# Reading a minibinder interface, substitution by substitution

The target is a BrnT family toxin from Phenylobacterium sp.

Target sequence: MSEQETSYFEWDEGKAELNLRKHGISFDDAAYALLGLALTQESSGYEETRFTSICIAEGRLIVVVWTPRDGAIRIISARAARTNERKQYDQAIGRSASARHIGLAKGRPTIG

Starting minibinder: QEPPDLSPENLEYYQSIVEDLKKELRELFRRHRERKRRGESTEEEARQIVETTQQIQYYQILIYFIKQQQ

This is the structural model for those sequences.
């Protein structure tokens, strides 16, 4: 909670309040999760380039939409992950950390 | 295709990489703001902000799994 960490992020306070009321997720929690156990990909369909990160906040999986803007990471929205996003996250995290090491590696399943 | 090294001895090393990447991210933010203030292109800084963020996320994954083994 250092001053340096709070300078990484920005957002519209009105949107943050609406997001908290609608989704139960504060942008403060989303910001903390974004530089943690997360995966990021570029989002399509917007004029401004946006990124979507699947992250963990308070023990649950969330999806954060953000963009680099004005010398910060601007948080646009945050919501609970859907079933397909949870599956995507589990698979990608397992690949990153060698899912074989966590329990599958000893079974020697086909790799590649 | 070599799996990352999740040995406990790498915990402090990966943590130091994350801290270095955070320093790079802060410098990128500073340059992005300055160039925007001058009316210059910020496209390269924006790209590097995203890349550096993704690198931080990767090493945080390694740190998480090392800690889970303890």

None of these binders has been made or tested, and every structure and binding effect described here is a computed prediction.

## Design 1: P4V+F29W

Against the reference, the best binder so far and for now the starting one, is P4V+F29W stronger, weaker or unchanged?

Prediction: much weaker.

In the reference, the binder's loop residue P4 touches target A97, and F29 in helix 1 lies against target Y8, G71, A72 and I73. The variant cannot be placed reliably on the target. Tryptophan may be too bulky here, but the two substitutions cannot be judged separately.

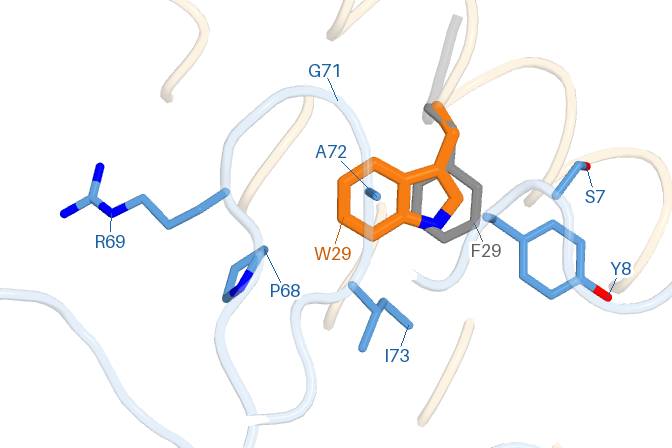
F29W beside target Y8, G71, A72 and I73, with the old side chain gray, the new one orange and target residues blue. These views use one predicted model apiece and draw its polar contacts as dashes; the text goes by what most predictions agree on, which may be fewer bonds.

## Design 2: L25W

True or false: L25W would outperform the reference in binding the target.

Prediction: false, the two would tie.

L25, in helix 1, touches target Y8, and tryptophan also reaches F9, L35 and I73. Meanwhile, binder R26 loses its hydrogen bond to Y8 and binder I49 leaves target P68. These losses may offset the gains, so the reference keeps leucine.

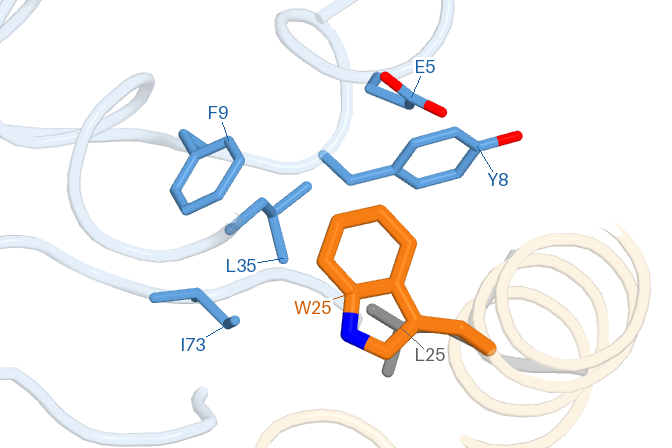
L25W with target Y8, F9, L35 and I73.

## Design 3: Q57A

How does Q57A look for binding?

Prediction: very poor, with binding deteriorating sharply.

From helix 2, Q57 hydrogen-bonds to target T40 and the backbone of L34, and rests against A38. Alanine can neither reach as far nor make these bonds, and the variant has no dependable placement.

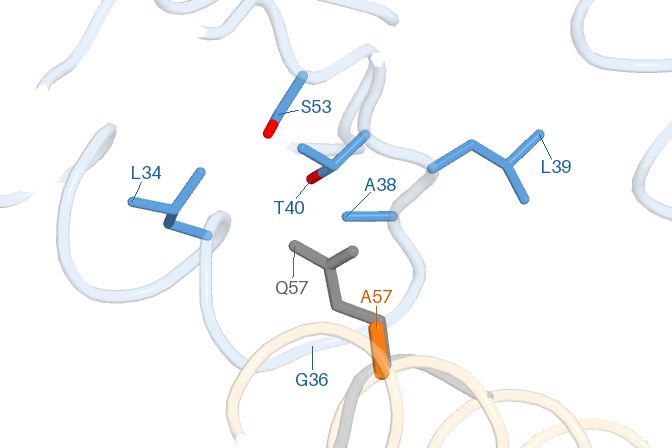
Q57A laid onto the earlier design's pose, with target L34, A38 and T40.

## Design 4: Q57M

Sort Q57M into one of three bins: stronger binder, weaker binder, or no change.

Prediction: a far weaker binder.

Methionine has roughly glutamine's reach but lacks its amide, and again no reliable complex emerges. Together with Q57A, this suggests that filling the space is not enough, and that the hydrogen bonds to target L34 and T40 matter.

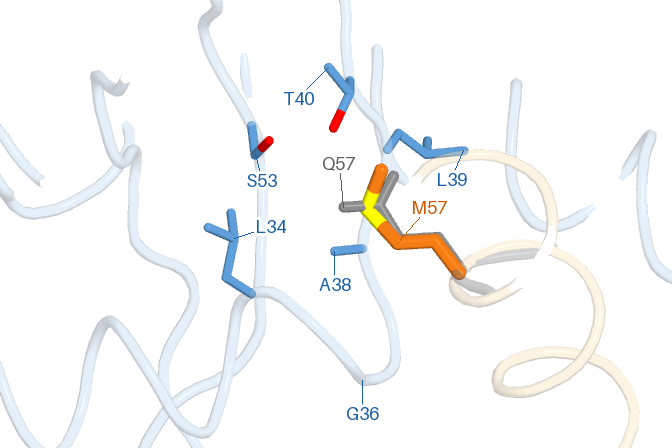
Q57M laid onto the earlier design's pose, with target L34, A38 and T40.

## Design 5: I56L

True or false: the I56L variant would beat the reference.

Prediction: false, it would fall far behind.

I56, in helix 2, leans on target L35. Leucine has the same size and hydrophobic character but branches farther from the backbone, and the model cannot settle on a binding position. Shape may matter, though this contact hardly explains so large a drop.

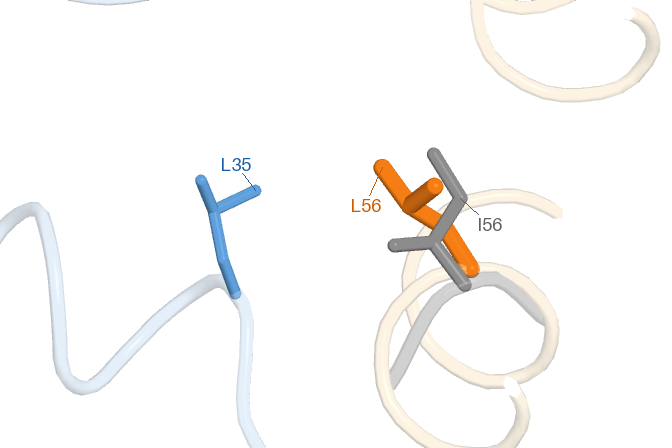
I56L with target L35.

## Design 6: I61T

What is the binding outlook for I61T?

Prediction: poor, with a large decline.

I61, farther along helix 2, meets target L37, I93 and S96. Threonine keeps L37 and I93 but loses S96. It is smaller and brings a hydroxyl up to two hydrophobic side chains, which probably makes a worse fit.

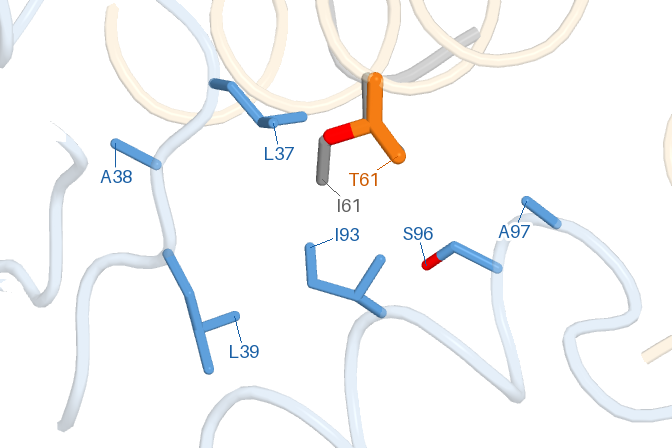
I61T with target L37, I93 and S96.

## Design 7: R26Q

Which bin takes R26Q: stronger, weaker, or no change?

Prediction: essentially no change.

R26, in helix 1, touches target Q4 and Y8 and hydrogen-bonds to Y8. Glutamine still rests on Y8 but bonds to target S7 instead. The trade appears even, suggesting that a positive charge is dispensable here. The reference keeps arginine.

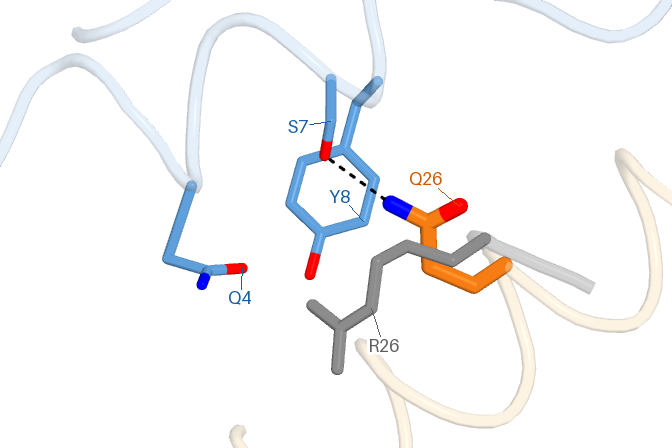
R26Q with target Q4, S7 and Y8.

## Design 8: F65D

True or false: F65D would bind better than the reference.

Prediction: false, it would underperform.

Late in helix 2, F65 covers target I93 and A97. Aspartate makes no lasting contact, and binder I61 loses target S96. A short, charged side chain seems ill suited to this nonpolar patch.

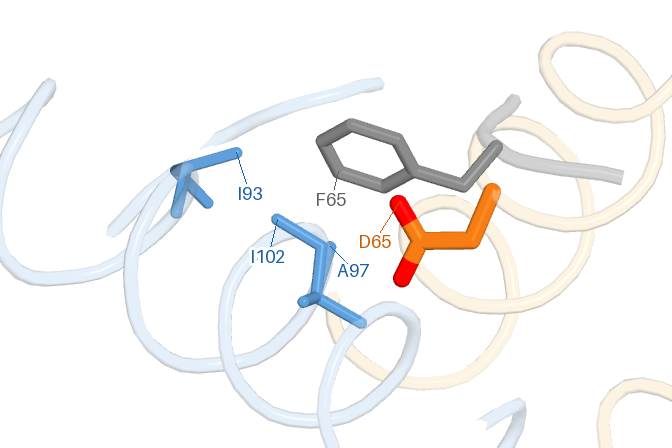
F65D with target I93 and A97.

## Design 9: F29R

How does F29R look for binding?

Prediction: very poor, as binding drops steeply.

A flexible, charged side chain replaces the ring that lies against target Y8, G71, A72 and I73, and the binder can no longer be positioned with confidence. In this reference, arginine apparently cannot make up for the lost packing.

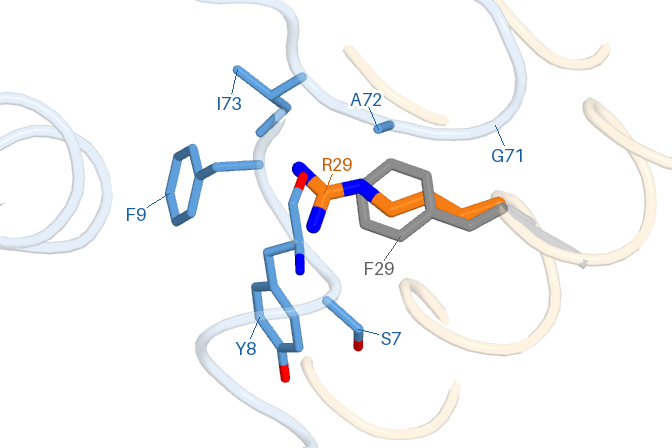
F29R laid onto the earlier design's pose, with target Y8, G71, A72 and I73.

## Design 10: P3M+T53V

Is P3M+T53V a stronger binder, a weaker one, or no different?

Prediction: a stronger binder.

The binder's loop residue P3 only grazes target S98, whereas methionine settles against it. In helix 2, T53 touches target W66, and valine adds L35. Exchanging a hydroxyl for a methyl plausibly suits these hydrophobic neighbors, though either substitution could account for the gain. Both enter the new reference.

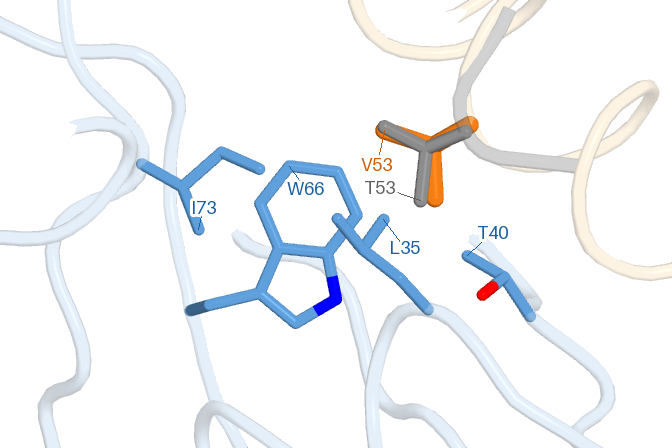
T53V with target L35 and W66.

## Design 11: H32Y

True or false: H32Y would improve on the reference.

Prediction: false, it would do worse.

H32, in helix 1, touches the target stretch R69, D70 and G71 and hydrogen-bonds to the G71 backbone. Tyrosine loses both R69 and the bond, and binder I49 leaves target P68. The longer side chain probably cannot place its polar group where histidine does.

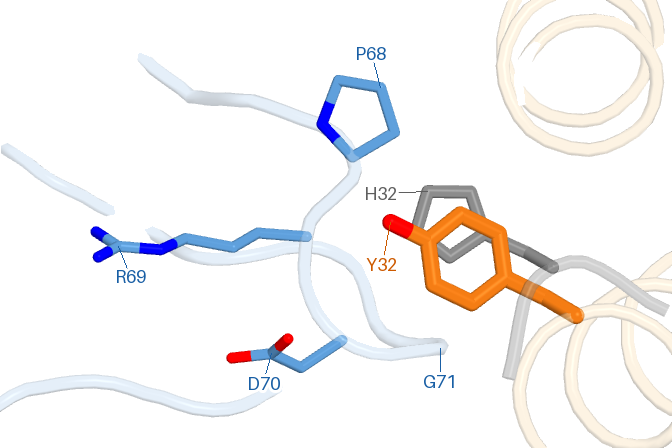
H32Y with target R69, D70 and G71.

## Design 12: L6F+K22S

What are the binding prospects of L6F+K22S?

Prediction: poor, with binding much reduced.

In the binder's loop, L6 brushes target A97, and phenylalanine brushes S96 instead. In helix 1, K22 forms a salt bridge with target E5 and lies against Y8, while serine does neither. Binder P4 and I61 also lose target A97 and S96, respectively. Losing lysine is a plausible cause, but L6F may contribute.

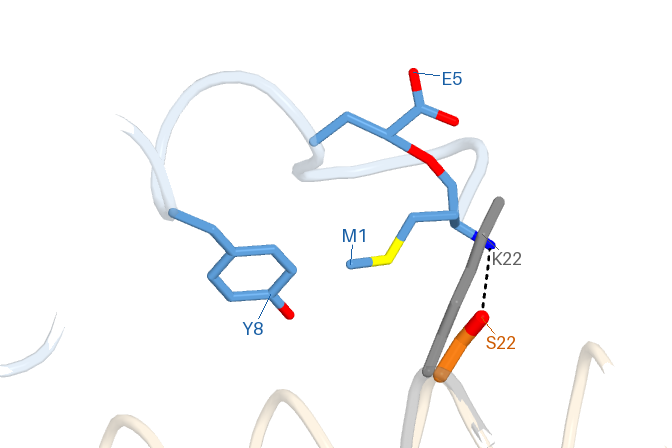
K22S with target E5 and Y8.

## Design 13: F29R

Sort F29R, now on the reference carrying P3M+T53V: stronger, weaker, or no change?

Prediction: stronger.

Arginine gives up the ring's contacts with target Y8 and I73 but keeps G71 and A72, forms a salt bridge with E10 and hydrogen-bonds to the S7 backbone. The binder shifts, bringing its I49 against target G71 and A72 and its V53 against I73.

Why does the outcome differ from design 9? Perhaps valine at 53 takes over the packing against I73, freeing position 29 for polar work, although P3M could also play a part. F29R joins the reference.

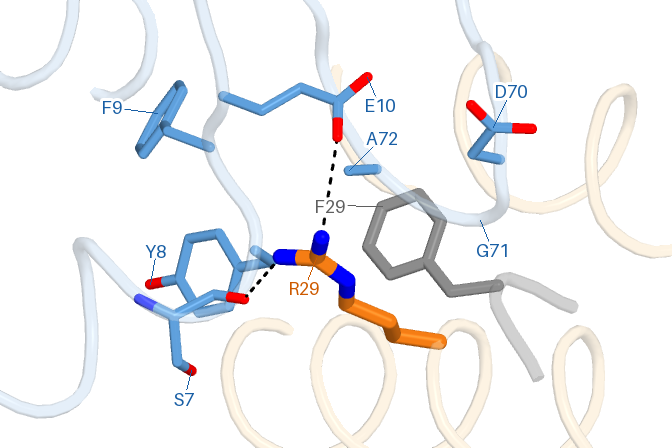
F29R with target S7, E10, G71 and A72.

## Design 14: Y59R

True or false: Y59R would outperform the reference.

Prediction: false, they would be about level.

Neither tyrosine nor arginine at this helix 2 position holds a steady contact with the target, which probably explains why the added charge makes little difference. Y59 stays.

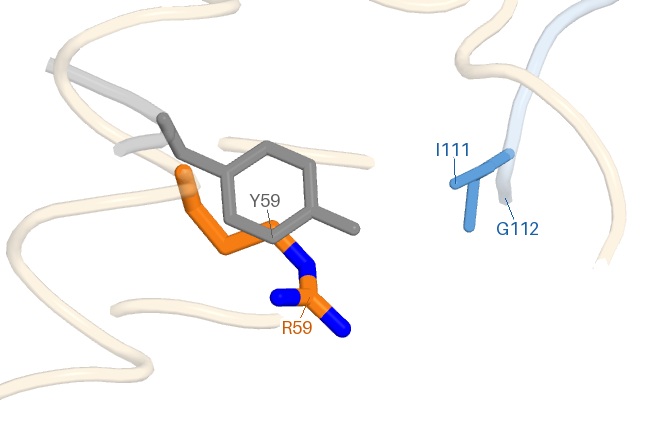
Y59R with target I111 and G112.

## Design 15: I49V+F65L

How does I49V+F65L look for binding?

Prediction: unremarkable, with binding about unchanged.

Both substitutions shrink hydrophobic side chains in helix 2. V49 keeps target P68 and G71 but loses A72, while L65 keeps A97 and trades I93 for S96. The pose shifts, and binder P4 and I61 lose target A97 and S96, respectively. Staying nonpolar may be what makes the pair tolerable, but neither is carried forward.

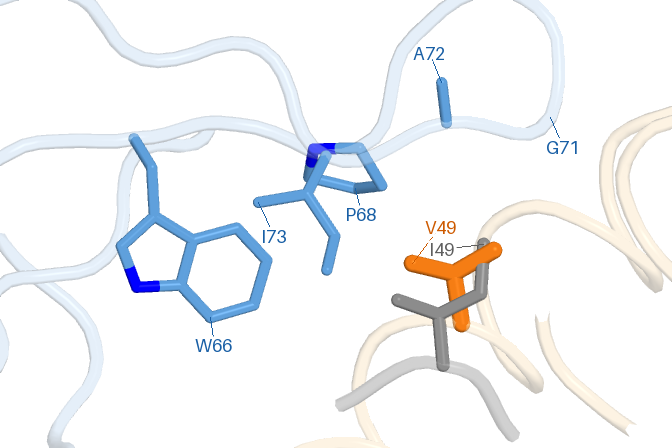
I49V with target P68, G71 and A72.

## Design 16: P4D

Where does P4D belong: stronger, weaker, or no change?

Prediction: no real change.

Aspartate gives up proline's contact with target A97 and finds no steady replacement. This loop contact seems to contribute little, and the reference stays as it is.

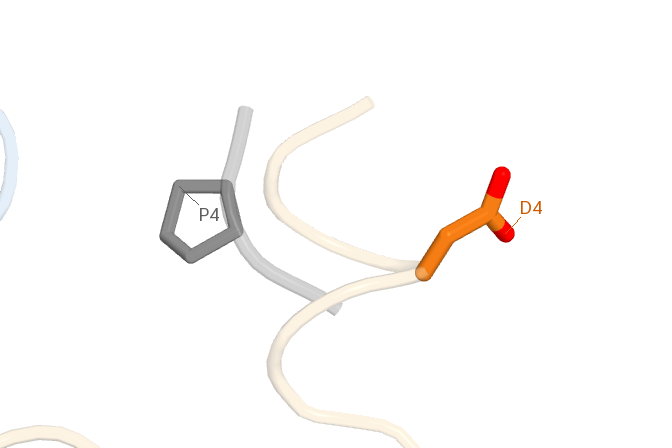
P4D with the old binder laid onto the new pose, and no target residue close enough to be drawn.

## Design 17: P4V

True or false: P4V alone would beat the reference.

Prediction: false, it would be a tie.

Valine leaves target A97 and only skims A99, so P4 is kept. This tolerance points toward F29W as the trouble in design 1, though the reference has since changed.

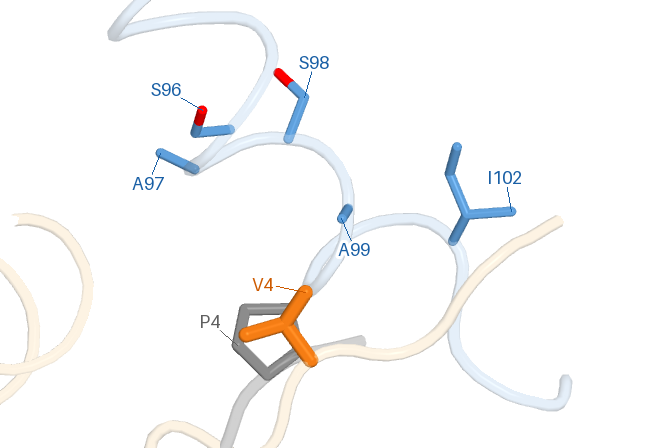
P4V with target A97 and A99.

## Design 18: R29F+Q54M

What is the binding outlook for R29F+Q54M?

Prediction: poor, as binding deteriorates.

Phenylalanine regains target Y8 and I73 but gives up arginine's bonds to S7 and E10. In helix 2, methionine touches target T40 without Q54's hydrogen bond to its backbone. The pose shifts: binder K36 now rests on target D70, but the contacts that binder I49 and V53 gained in design 13 disappear. Undoing F29R could explain the decline, so the effect of Q54M remains unclear.

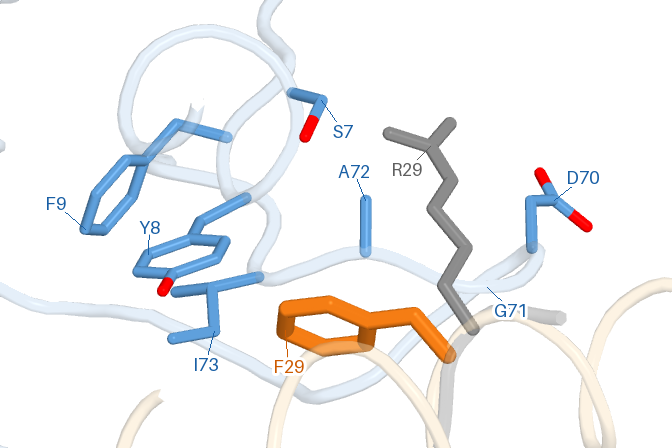
R29F with target S7, Y8, G71, A72 and I73.

## What this target wants from a binder

The best design overall is design 13, carrying P3M+F29R+T53V. It is predicted to bind better than the start, with a confidently modelled interface.

Final sequence: QEMPDLSPENLEYYQSIVEDLKKELRELRRRHRERKRRGESTEEEARQIVETVQQIQYYQILIYFIKQQQ

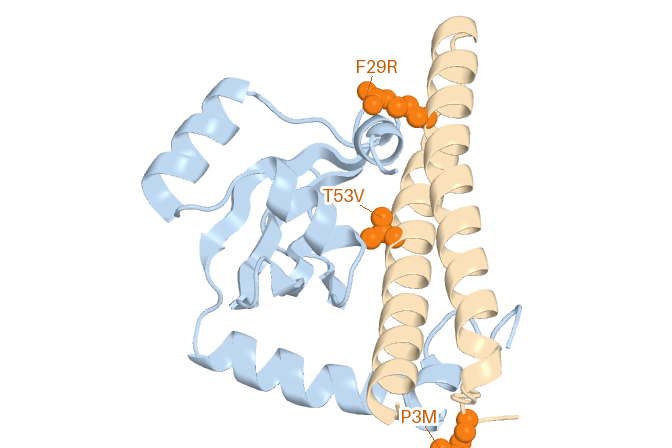
The final complex, with the target pale blue, the binder pale orange and the side chains that differ from the start as orange spheres.

Along binder helix 2, the predictions favor glutamine at 57, bonding to target L34 and T40, amid hydrophobic side chains: isoleucine at 56 against L35, isoleucine at 61 against L37 and I93, and a nonpolar residue at 65 near A97. Valine at 53, against target L35, W66 and I73, is favored in combination with M3.

Along helix 1, they favor histidine at 32 beside target D70 and G71, and probably lysine at 22 near E5 and Y8. Arginine at 29, pairing with target E10, is favored with M3 and V53 present, and phenylalanine without them. Binder positions 4, 25, 26 and 59 tolerate the single substitutions tried.

The predictions argue against removing the amide at 57, putting threonine at 61 or aspartate at 65, enlarging 32 to tyrosine, and even the conservative-looking leucine at 56.